# Tuning a minibinder against MraZ

MraZ is a bacterial transcriptional regulator, and this version comes from the Terrabacteria group. The site addressed here spans helices, strands and loops, including the tail of the chain, and mixes hydrophobic side chains with polar and charged ones.

Target sequence: MFMGEYNHTIDTKGRIIVPSKLRDALGDEFVVTLGLDGCLFVYPNDEWLNFVNQLKGLPGTKDARQLQRYFMAGAVTCEADKQGRILIPSKLREHAGLEKDVVFVGVLSKIEIWSKERWECNNNYDNVNEIAEHMSDFGLSF

The starting binder has 63 residues in three helices: SSVASIVEAMLEKYRKIKKEGNKEEVEKFISNVQELKKTAAEKGDSEALNIALDLGTLIKKLN

A model of the two together, with the target as the first chain:
């Protein structure tokens, strides 16, 4: 399972080093796609298949088809080089605003890649209680 | 992150419910996650959707 925050940089060609602590579980080849809230999602191949199955489990509404298209059309396979670097395609870099300072965030089954600027705006621990209350409305309480 | 912490806490709750062997509570938990996923997708609630998708993946692996 992926955990922790790792600060790295992306170069002008769009190359970034995958944190060494994440490499074994991620494997040599993995999927990068558009994430929610302006980040990128990174999945090992087996977890990518699990995620796709979760998308297929949504009802057949227009919103669900748009979500499926969003994640599937944005997805690319990446392969780390011998130094542990991957190339983030320009379309994905533009989506996530990746220019220099980036943060890898371990989120159990996946990794998120954020610009450091967006991470600081979106990683607001003050709203955890609001999220917990929202989830309890669905019978998912702590 | 907030998402990771919430998913981890909910996953631990699921493990306790499953260990106690109460099949009705297990099915209710799964149903609640599916309803959260459906509602979050319909409303465009990206945080709730992220949580529900991750939970759905992880609880399925525990079955």
């Amino acid at each position: 399972m992926f955990m922790g925050e790792y600060n790295h940089t992306i170069d002008t060609k769009g190359r970034i080093i995958v944190p060494s602590k994440l490499r074994d579980a991620l494997g040599d080849e993995f999927v990068v796609t558009l994430g929610l809230d302006g980040c990128l999602f990174v999945y090992p191949n087996d977890e990518w298949l699990n995620f796709v199955n979760q998308l297929k489990g949504l009802p057949g509404t227009k919103d669900a088809r748009q979500l499926q298209r969003y994640f599937m059309a944005g997805a690319v396979t990446c392969e780390a080089d011998k130094q542990g670097r991957i190339l983030i395609p320009s379309k994905l870099r533009e989506h996530a605003g990746l220019e220099k300072d980036v943060v890898f965030v371990g989120v159990l089954s996946k990794i998120e890649i954020w610009s450091k600027e967006r991470w600081e705006c979106n990683n607001n621990y003050d709203n955890v209680n609001e999220i917990a209350e929202h989830m309890s409305d669905f019978g998912l309480s702590f | 992150s907030s998402v990771a912490s919430i998913v981890e806490a909910m996953l631990e709750k699921y493990r306790k419910i499953k260990k106690e062997g109460n099949k009705e509570e297990v099915e209710k938990f799964i149903s609640n996650v599916q309803e959260l996923k459906k509602t979050a997708a319909e409303k465009g609630d990206s945080e709730a959707l992220n949580i529900a998708l991750d939970l759905g993946t992880l609880i399925k692996k525990l079955n």

All structures and outcomes here are computed predictions, and none has been measured in the lab. Each design adds mutations to the running best and is compared with it.

## T57V

What happens when Thr57, in the binder's third helix, becomes valine? T57V is predicted to improve binding greatly and is carried forward. Threonine rests against the target's Asn50, while valine also reaches Phe51 and Ser109. Trading a hydroxyl for a methyl probably suits the aromatic neighbor. The binder's Asp54 also gains hydrogen bonds to target Ser109.

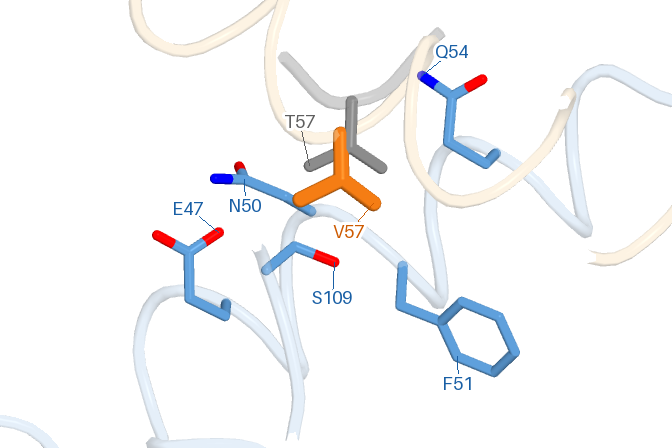
T57V, with the old side chain gray, the new one orange, and target residues including Asn50, Phe51 and Ser109 blue. Throughout, dashed lines are the polar contacts of just the one model drawn; the discussion ignores those that don't recur across predictions.

## A40F/A48I

How do larger side chains fare in place of alanines in helices 2 and 3? A40F/A48I is a much poorer predicted binder. Neither alanine has a steady partner, whereas the phenylalanine meets the target's Phe138 and the isoleucine its Ile131 and His134. Binder residues Asp54 and Val57 both lose target Ser109, so the added bulk may shift how helix 3 sits.

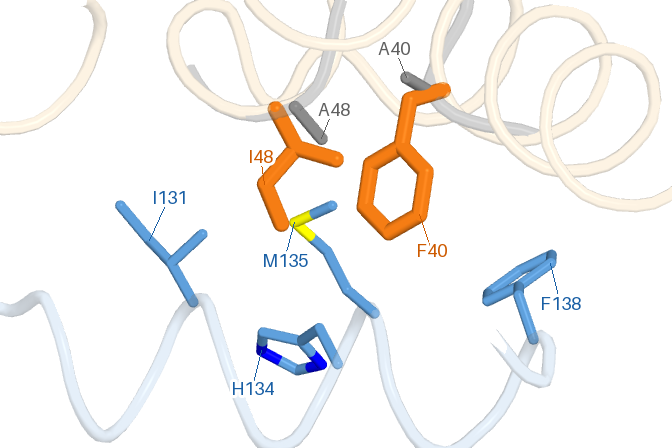
A40F/A48I beside target Ile131, His134, Met135 and Phe138.

## S1E/I6V/E8V

What about S1E/I6V/E8V, at the binder's N-terminus and in helix 1? These mutations are expected to reduce affinity sharply. Position 1 stays on target Trp119, and position 8 settles against target Leu108. The shorter Val6, however, loses target Met135, and helix 3 again lets go of target Ser109. No single mutation can be blamed.

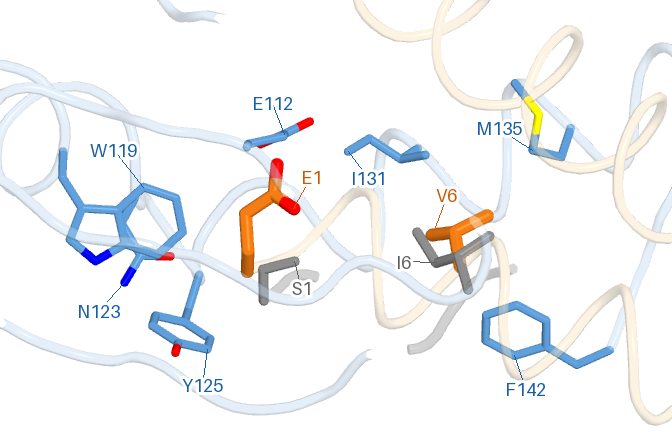
S1E and I6V with target Trp119, Ile131, Met135 and Phe142.

## A41I/K60S

Does A41I in helix 2, paired with K60S in helix 3, make a difference? The pair is predicted to improve binding and joins the running best. Ala41 only grazes the target's Leu58, Asp63 and Leu67, but isoleucine fits against them. Position 60 makes little contact either way. Filling that largely hydrophobic patch is the likelier explanation, though the mutations are not separated.

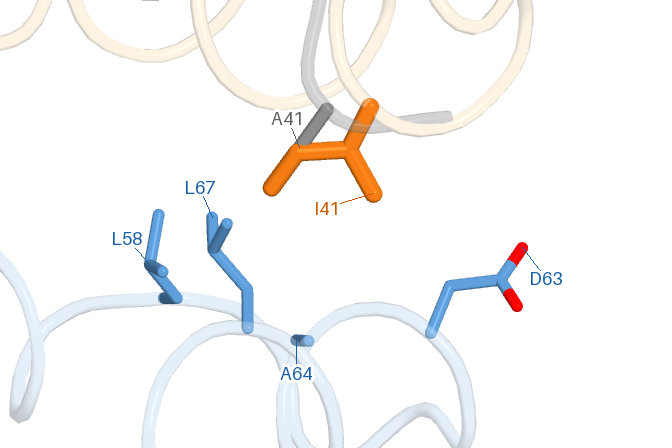
A41I among target Leu58, Asp63, Ala64 and Leu67.

## S2P

What does proline do at the start of helix 1? S2P leaves predicted binding about the same and is not kept. Serine touches the target's Val128, and proline adds its Tyr125 to no evident benefit. A helix's first turn generally tolerates proline.

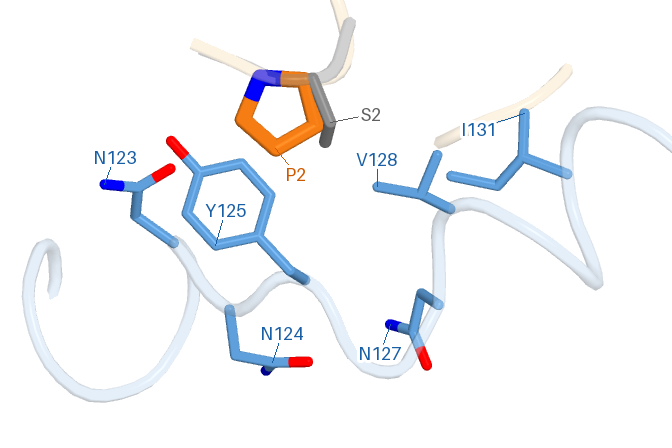
S2P near target Tyr125 and Val128.

## G56A

Alanine usually favors a helix more than glycine does, so how does G56A fare in helix 3? It is predicted to impair binding. The backbone of Gly56 hydrogen-bonds to the target's Gln54, while alanine merely leans on that residue. The new methyl may crowd the glutamine out of bonding position.

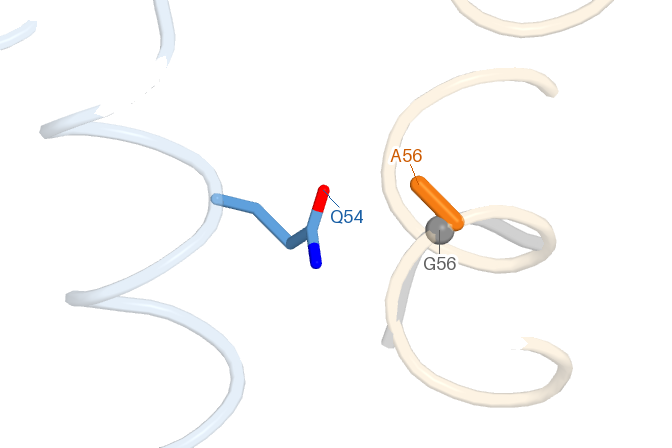
G56A next to target Gln54.

## K37I

Can isoleucine stand in for Lys37 in the binder's second helix? A large drop in affinity is expected from K37I. Both side chains touch the target's Leu58, but isoleucine cannot make lysine's hydrogen bond to target Gln54. The bond from binder Gly56 disappears too, again suggesting that this glutamine needs polar partners.

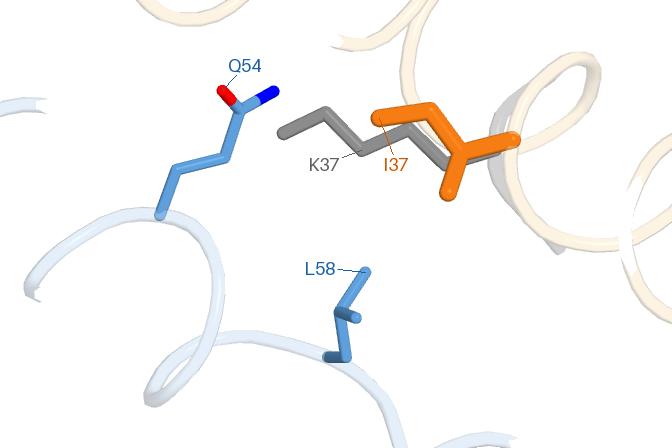
K37I with target Gln54 and Leu58.

## A48I

What does A48I do on its own? Predicted binding hardly changes, and alanine stays. Isoleucine turns a glancing contact with the target's His134 into firmer packing. This points to Phe40, or the two bulky binder residues together, as the trouble in A40F/A48I, although the running best has changed since then.

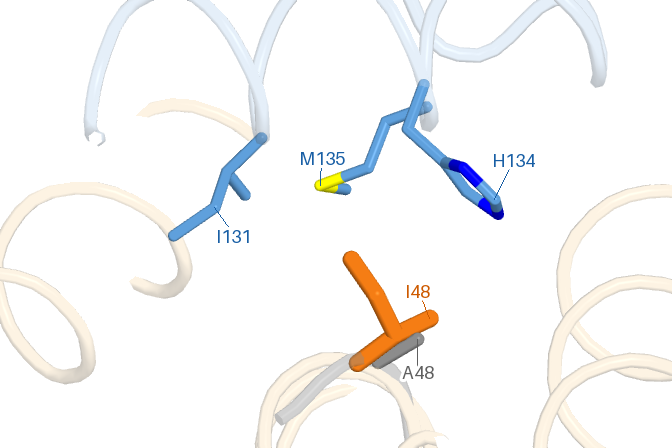
A48I beside target Ile131, His134 and Met135.

## I41S/V57T

What if I41S/V57T puts hydroxyl groups at both positions? The result is a far poorer predicted binder. Ser41 only brushes the target's Leu58, Asp63 and Leu67, where isoleucine sits snugly, and Thr57 loses target Phe51. Given the effect of T57V alone, reversing it probably contributes, but serine's share is unknown.

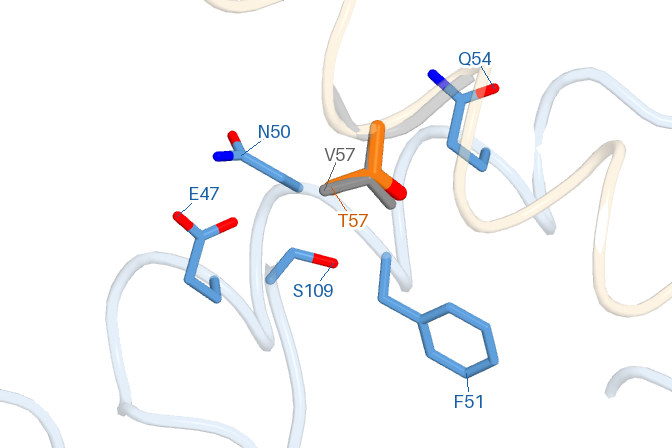
V57T near target Asn50, Phe51 and Ser109.

## I41L

Does side-chain branching matter at binder position 41? With I41L, expected affinity is essentially unchanged, so isoleucine remains. Leucine covers the same target residues plus Ala64, suggesting that hydrophobic bulk counts for more here than exact shape.

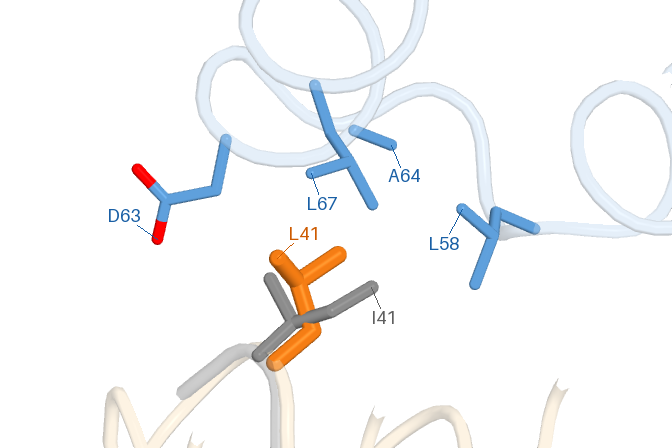
I41L among target Leu58, Asp63, Ala64 and Leu67.

## N32H/D54N

How do two polar swaps, N32H in helix 2 and D54N in helix 3, turn out? They have little effect on predicted binding and are left behind. Histidine preserves a hydrogen bond to the backbone of target Phe138. Position 54 gives up its salt bridge with the target's Lys110 but hydrogen-bonds to its Val107 and Ser109, perhaps an even trade.

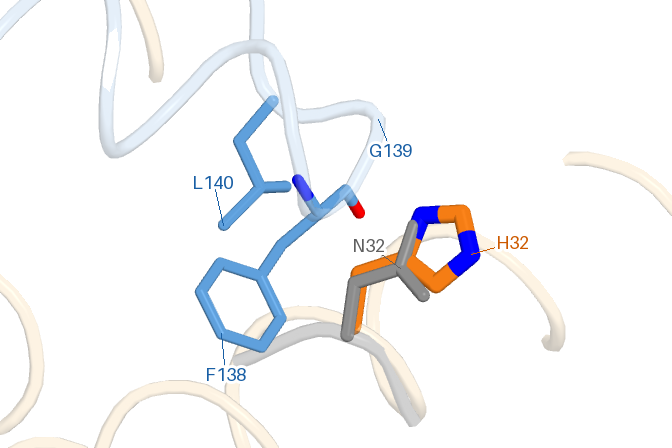
N32H alongside target Phe138, Gly139 and Leu140.

## L36S/K61R

What follows from L36S in helix 2 with K61R in helix 3? This design is a comparable predicted binder, and the running best stands. The binder's Leu36 lies against target Met135, Phe138 and Leu140. Serine still packs against the last of these and hydrogen-bonds to the phenylalanine's backbone, which may offset its smaller size. Arginine maintains lysine's salt bridge with target Glu47.

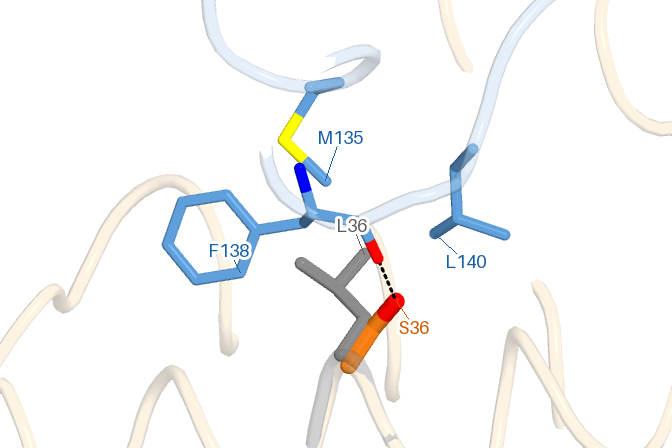
L36S with target Met135, Phe138 and Leu140.

## V3K/V7I/M10L

How does helix 1 respond to V3K/V7I/M10L? The trio is expected to enhance affinity, making this the running best. Val3 scarcely reaches the target, whereas Lys3 forms a salt bridge with target Glu112, despite the like charge of target Lys110 nearby. Position 7 stays on target Leu108. Leu10 retains methionine's contacts with the target's Met135, Leu140 and Phe142 and adds Ser141. The salt bridge may help, but the credit belongs to the set.

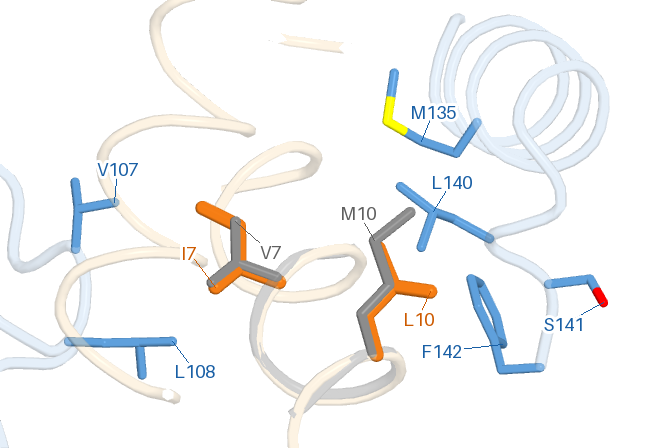
V7I and M10L with target Leu108, Met135, Leu140, Ser141 and Phe142.

## L53D

What does a negative charge do midway along helix 3? L53D is predicted to impair binding severely. Leucine sits against the target's Phe51, but the aspartate design cannot be placed reliably, so its contacts are unknown. Burying a charge beside hydrophobic residues is probably costly.

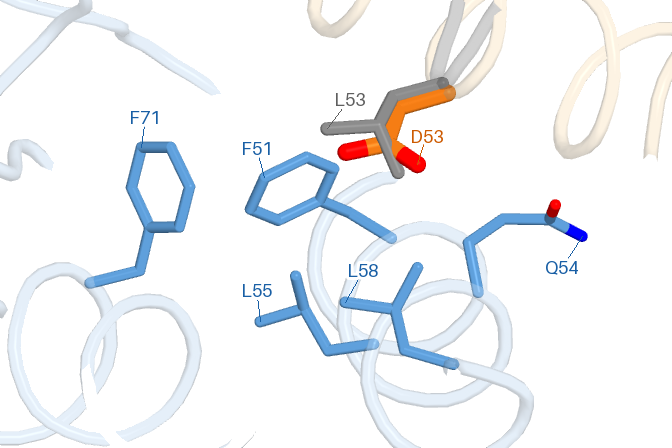
L53D overlaid on the running best's pose, near target Phe51, Leu55, Leu58 and Phe71.

## L10M/I41S/E47L

What comes of L10M/I41S/E47L, one mutation in each helix? Together they are expected to reduce affinity. Of position 10's partners, methionine retains only target Phe142, and Ser41 makes just faint contact with target Asp63 and Leu67. Binder position 47 moves from the target's Ile131 to its Tyr125 and His134. Lost packing is a plausible cause, though the individual effects are unresolved.

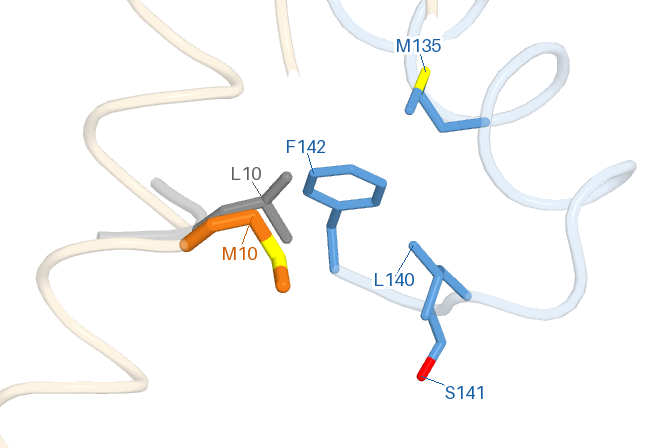
L10M beside target Met135, Leu140, Ser141 and Phe142.

## T39L

Does leucine in place of Thr39, in the binder's second helix, change anything? T39L is roughly neutral for predicted binding and is not adopted. Either residue touches target Phe138, while the binder's Glu35 loses that contact and its Lys13 loosens its hold on target Ser141.

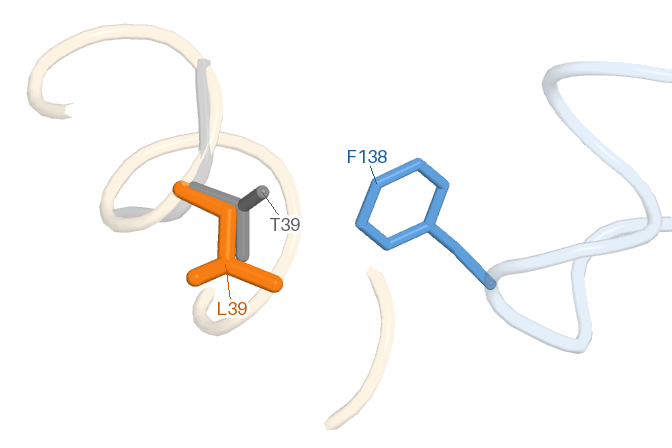
T39L next to target Phe138.

## What MraZ wants from a binder

The best design overall carries V3K/V7I/M10L/A41I/T57V/K60S. It is a far better predicted binder than the starting design, with a confidently modelled interface.

Final sequence: SSKASIIEALLEKYRKIKKEGNKEEVEKFISNVQELKKTAIEKGDSEALNIALDLGVLISKLN

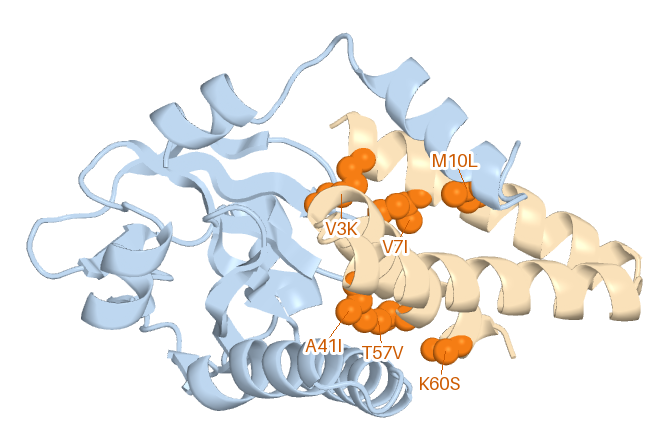
The final complex, with the target pale blue, the binder pale orange and the mutated side chains as orange spheres.

The predictions favor hydrophobic side chains at binder positions 53 and 57, leucine and valine respectively, against the target's Phe51. They also favor isoleucine or leucine at 41, against target Leu58 and Leu67. In helix 1, the preferred combination has Ile6 and Leu10 facing the target's C-terminal region, Ile7 on target Leu108, and Lys3 paired with target Glu112.

The target's Gln54 appears to need hydrogen bonds, supplied by the binder's Lys37 and the backbone of Gly56. The predictions argue against disrupting those bonds, against aspartate at 53 and threonine at 57, and, less certainly, against phenylalanine at 40 or serine at 41. Extra hydrophobic bulk at binder position 39 or 48 brings no predicted gain.